Scientist: A phenylalanine sits among the strands of this site on a lipocalin-like protein from Flavobterium, with acidic side chains nearby.

The target sequence is: MNLTGNWQGFYEYGSGYDLPYFGQRVNIKASITDTNGSFTGEIEEDDSVFSTKLNATIKGFVEDGFISFIKQYQKYPIISDDYSSIITYEDKTLEIEYEGILDENNNSIYGNWYIMTENNDEIASQGIWLLTKI

The starting binder is: GPMTLRQLRREIRREKIDIYDRYSPEQRRAVRGKFLLFAVSKDPDELARILAYLRAFKANGGRAVPDV

How do they meet?

Colleague: That phenylalanine is the target's F61. The binder's first helix lies across it and extends arginines toward target E95, E97 and E99, while the second helix reaches the loop at target N36. The structures and binding outcomes are all predictions, with no affinity measurements behind them.

Scientist: Take each variant against the best design so far, the parent sequence. Any binding benefit from D21H?

Colleague: None, it's a predicted liability. D21, in the first helix, forms a salt bridge with target K59. The variant can't be placed reliably on the target, so its contacts are unknown, but losing the negative charge opposite that lysine is a plausible cause.

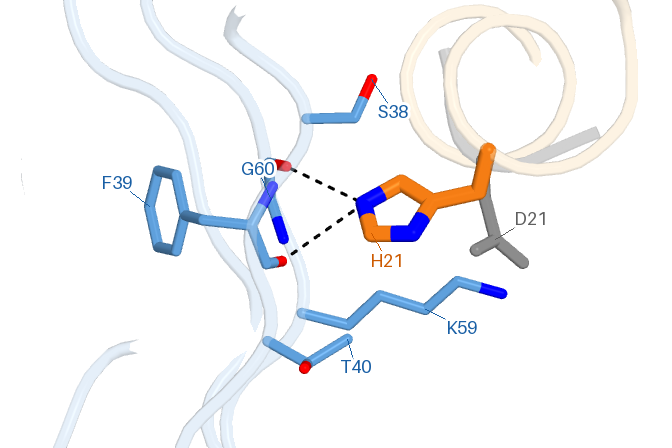
D21H near target K59, with the old side chain gray, the new one orange and target residues blue. Only one of the repeated predictions is pictured each time, with dashes for its possible hydrogen bonds; the text goes by what most predictions agree on, which may be fewer bonds.

Scientist: Tell me whether I17V improves affinity.

Colleague: No, predicted affinity drops sharply. I17, also in the first helix, nestles against target K59, G60, F61, F69 and I70. Valine is only one carbon smaller, yet gives no dependable binding arrangement. That suggests this patch needs isoleucine's full reach.

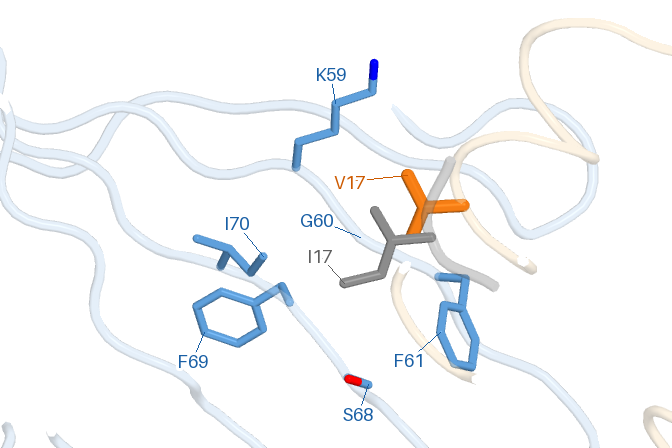
I17V beside target K59, G60, F61, F69 and I70.

Scientist: Does the K16W variant bind less well than the parent sequence?

Colleague: No, about as well in the predictions. K16 lies against target F61 and pairs with target E63. Tryptophan keeps the F61 contact and gives up the salt bridge. Elsewhere, binder R10 gains a bridge to target E95 and R14 loses one to target E97, so the changes may balance.

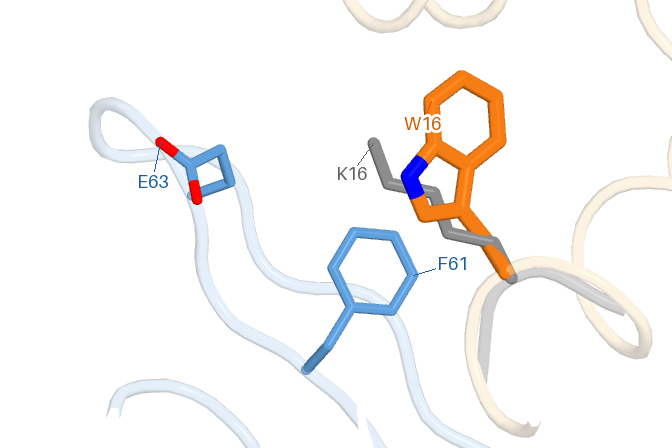
K16W beside target F61 and E63.

Scientist: Any benefit from K16A?

Colleague: Yes, a large predicted benefit, and this becomes the parent sequence. Alanine also loses the E63 bridge while still touching target F61. Binder R9 now pairs with target E99, and R13 settles against target I70 and E97, although R14 and I17 lose some contact. A small side chain may let the helix seat better.

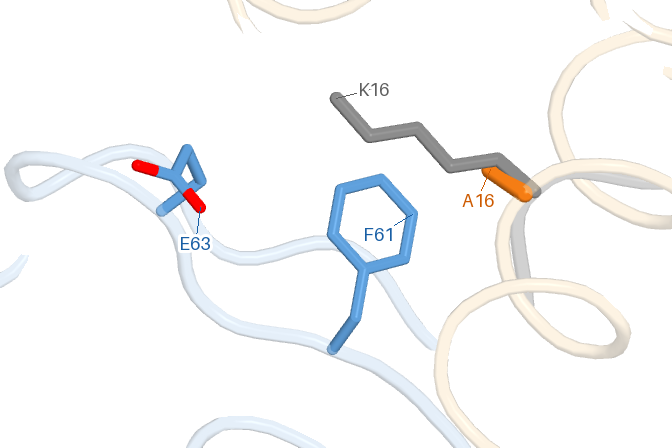
K16A beside target F61 and E63.

Scientist: Can you tell me whether A16L improves affinity?

Colleague: No, computed affinity drops. Leucine still meets target F61, but binder R13 loses target I70 and Y20 loses target G37, despite new contacts with target E63. The extra bulk probably disturbs how the helix sits.

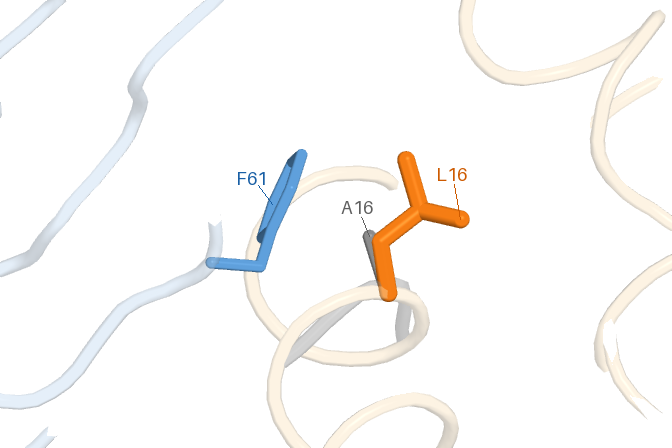
A16L beside target F61.

Scientist: Does I17W bind less well than the parent sequence?

Colleague: Yes, far less well, as modelled. Tryptophan keeps target K59 and G60 but loses I70. The whole binder shifts, and its Q7 loses a hydrogen bond to the backbone of target N119. With valine also unfavorable, position 17 appears to need a close match in size and shape.

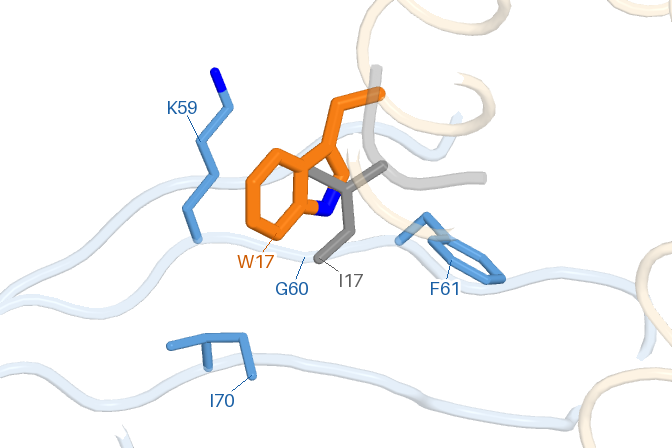
I17W beside target K59, G60, F61 and I70.

Scientist: Any binding benefit from R32N, in the second helix?

Colleague: None, it's expected to weaken binding. R32 forms salt bridges with target E63 and D64. Asparagine still touches E63 but, being short and neutral, replaces neither bridge. Positive charge seems to matter at this acidic spot.

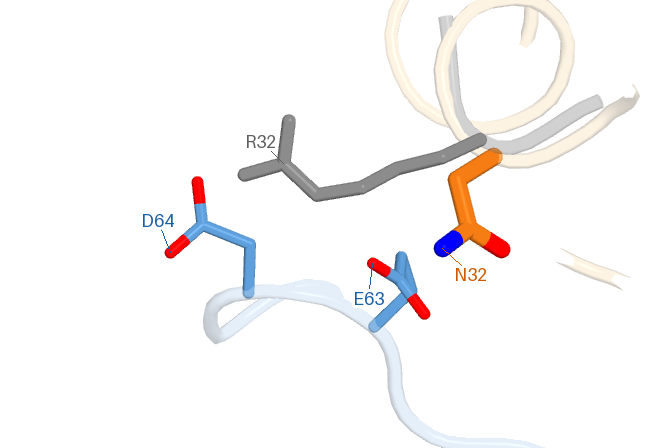
R32N beside target E63 and D64.

Scientist: Tell me whether Y20L, back in the first helix, improves affinity.

Colleague: No, predicted affinity falls steeply. Y20 rests against target G37, S38 and F61 and hydrogen-bonds to E63. Leucine retains only F61, and the binder moves on the target. A broad aromatic ring likely spans this surface in a way leucine cannot.

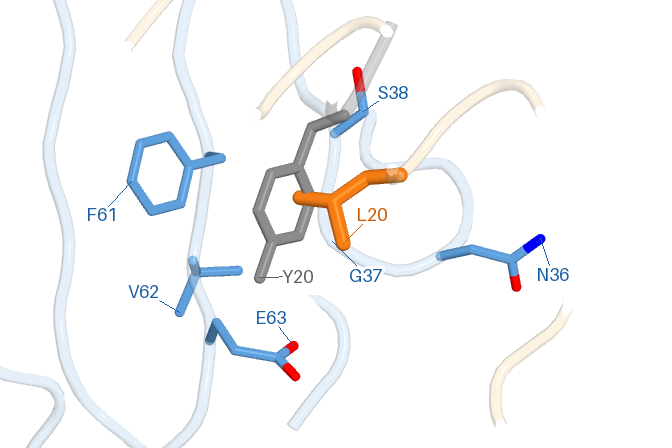
Y20L beside target G37, S38, F61 and E63.

Scientist: Does the R28F variant bind less well?

Colleague: Yes, it's predicted to bind much less well. R28, in the second helix, hydrogen-bonds to the backbone of target N36. Phenylalanine's side chain has no donor and only grazes that residue. Binder Q7's bond to target N119 and R32's bridge to target D64 also go, so R28 may help steady the wider interface.

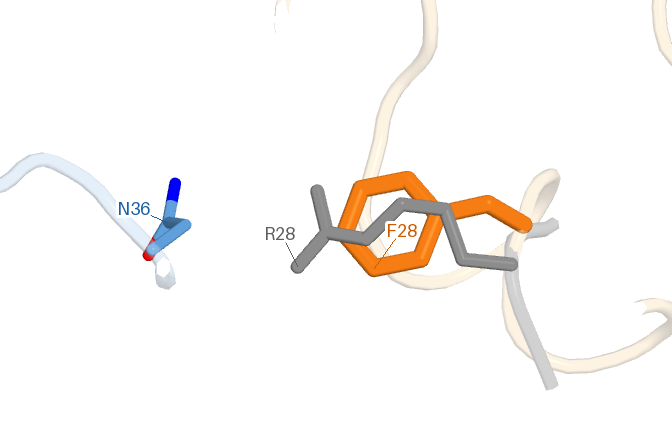
R28F beside target N36.

Scientist: Any benefit from A39P?

Colleague: None, it's a computed liability. Both residues touch target F66 from the second helix. Despite gains elsewhere, binder R9 loses target E99 and R13 loses target I70. Proline lacks the backbone hydrogen that helices use for bonding, so it may distort the binder.

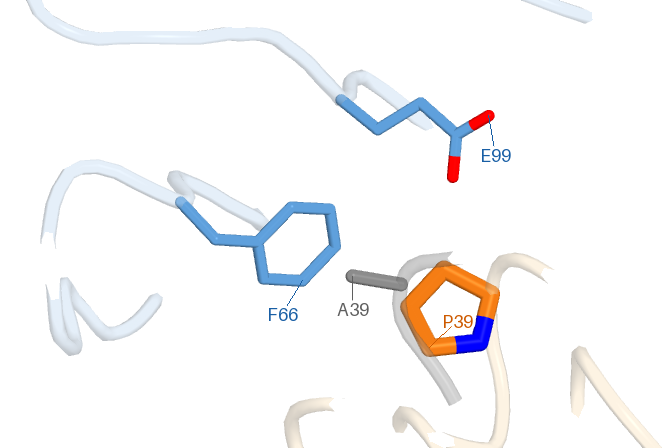
A39P with target F66 and E99.

Scientist: Can you say whether F38L, next door, improves affinity?

Colleague: No, modelled affinity drops a long way. Phenylalanine and leucine both contact target F66, so the contacts don't explain it. Ring-to-ring packing or support for the binder's own fold could matter, but that is conjecture.

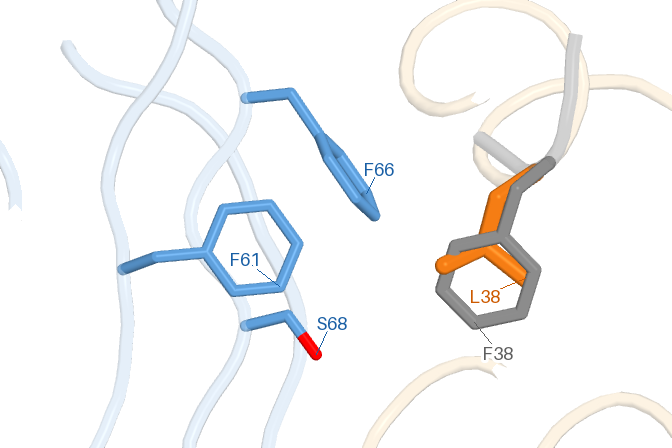
F38L with target F61, F66 and S68.

Scientist: Does R13T bind less well than the parent sequence?

Colleague: Yes, far less well by prediction. From the first helix, R13 hydrogen-bonds to target S68, lies against I70 and bridges E97 and E99. Threonine keeps only the S68 bond. Binder R6 picks up target E99, but that apparently cannot replace a long, charged side chain here.

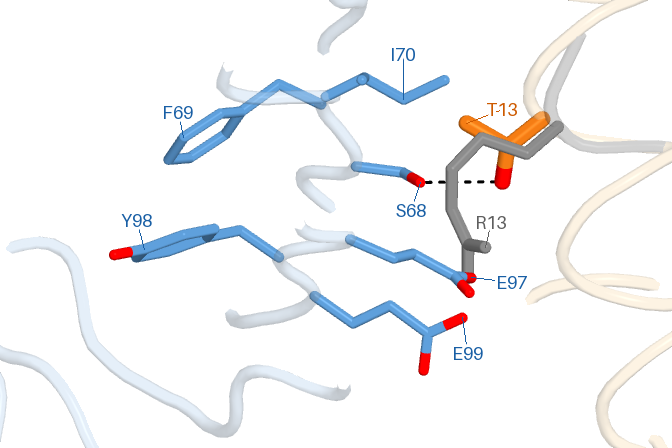
R13T beside target S68, I70, E97 and E99.

Scientist: Any binding benefit from F35V?

Colleague: Yes, a predicted benefit, and it joins K16A in the parent sequence. F35, in the second helix, only brushes target F66, whereas valine sits against target F61. Binder I17 regains target F69, and Y20 trades target G37 and S38 for packing against E63. The compact side chain seems to fit better around F61.

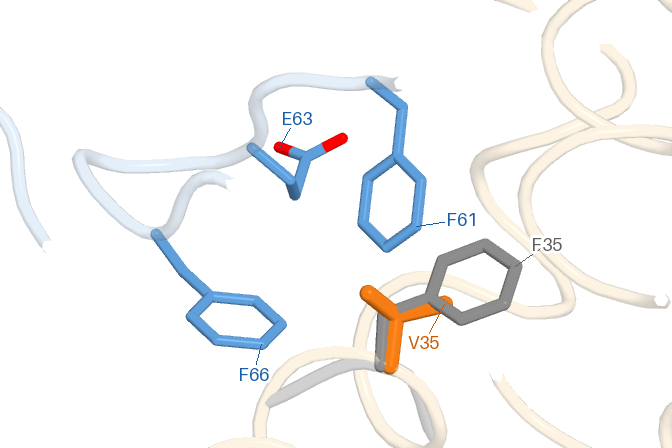
F35V with target F61, E63 and F66.

Scientist: Tell me whether Y20W improves affinity.

Colleague: No, computed affinity is about steady, so tyrosine stays. Tryptophan keeps target F61 and E63 and adds G37, but loses the hydrogen bond to E63. Set beside leucine, this suggests that a large aromatic surface matters more than that particular bond.

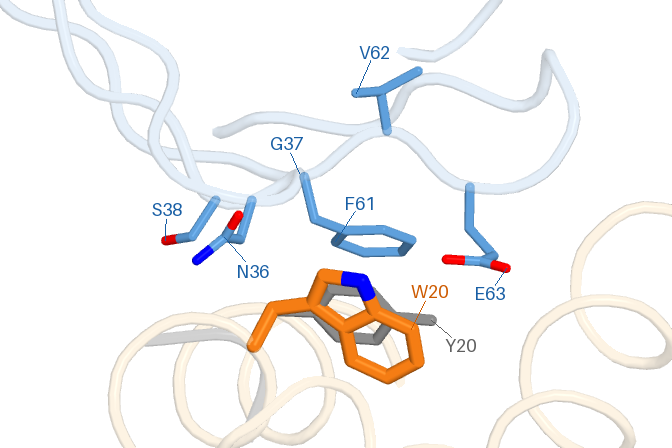
Y20W beside target G37, F61 and E63.

Scientist: Does the L36R variant bind less well?

Colleague: No, it's expected to bind about as well, and leucine stays. L36, in the second helix, leans on target E63 and D64. Arginine exchanges that packing for a salt bridge to D64, apparently an even trade, perhaps because binder R32 already supplies charge there.

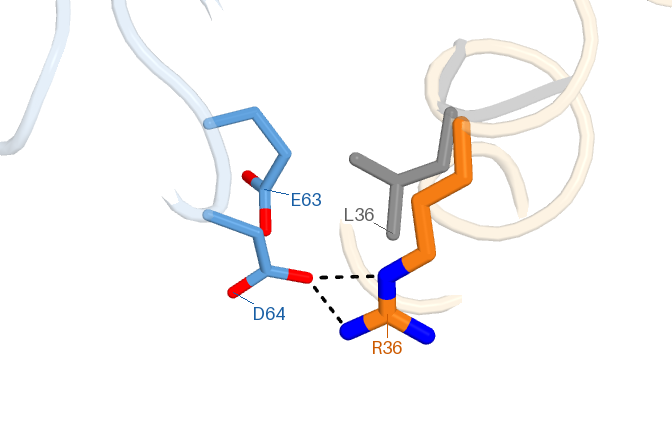
L36R beside target E63 and D64.

Scientist: Any benefit from A16V?

Colleague: No real benefit or harm is predicted, so alanine stays. Valine keeps the contact with target F61, while binder V35 gains target E63 and I17 loses target F69. There seems to be room for a little more bulk, at least with V35 present.

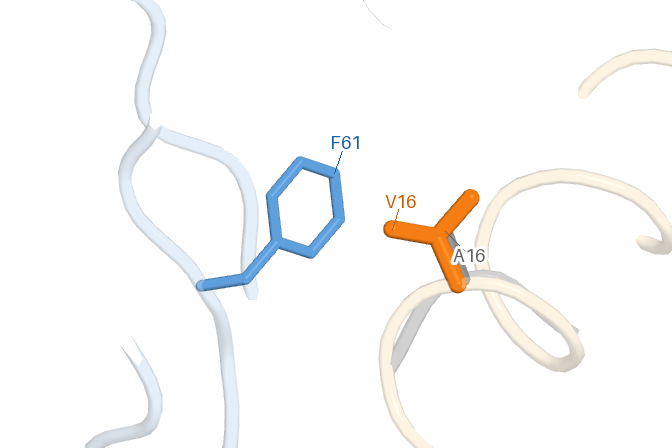
A16V beside target F61.

Scientist: Can you tell me whether R10K improves affinity?

Colleague: No, predicted affinity holds roughly steady, and arginine stays. R10, in the first helix, bridges target E95 and E97. Lysine loses those bridges but still touches target E97 and N120, and adds a hydrogen bond to N120, which may compensate.

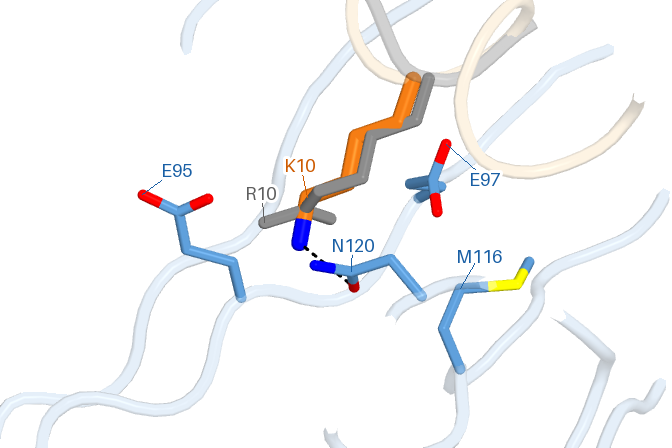
R10K beside target E95, E97 and N120.

Scientist: Does R6F bind less well than the parent sequence?

Colleague: No, about as well, as modelled, and the edit isn't kept. Early in the first helix, R6 lies against target M116, D121 and I123, while phenylalanine meets M116, E122 and I123. This position probably contributes through packing more than charge.

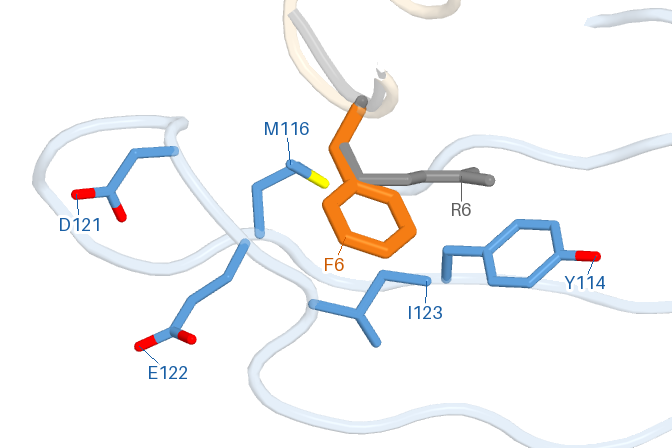
R6F beside target M116, D121, E122 and I123.

Scientist: Which design comes out best overall?

Colleague: The one carrying K16A and F35V. It is predicted to bind far better than the starting binder, and its interface is modelled with confidence.

Its sequence is: GPMTLRQLRREIRREAIDIYDRYSPEQRRAVRGKVLLFAVSKDPDELARILAYLRAFKANGGRAVPDV

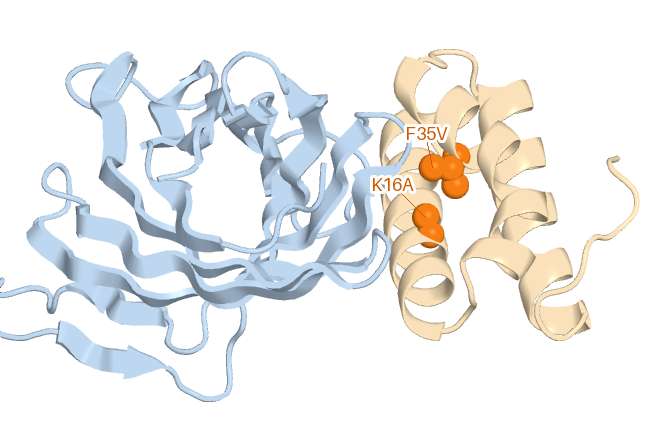
The final complex, with the target pale blue, the binder pale orange and the side chains changed by K16A and F35V as orange spheres.

Scientist: So what does this target want from a binder?

Colleague: The predictions favor a close hydrophobic fit around target F61. On the binder, that means alanine or valine at 16, isoleucine at 17, tyrosine or tryptophan at 20 and a compact valine at 35. Against target F66, they favor phenylalanine at 38 and alanine at 39.

Around that patch, they favor matched charges and hydrogen bonds: binder R13 with target E97 and E99, binder R32 with target E63 and D64, binder D21 with target K59, and binder R28 with the backbone of target N36. Binder positions 6, 10 and 36 look more forgiving, each accepting the alternative tried.

They argue against leucine at 16, 20 or 38, shrinking or enlarging 17, proline at 39, and giving up the charged side chains at 13, 21, 28 and 32.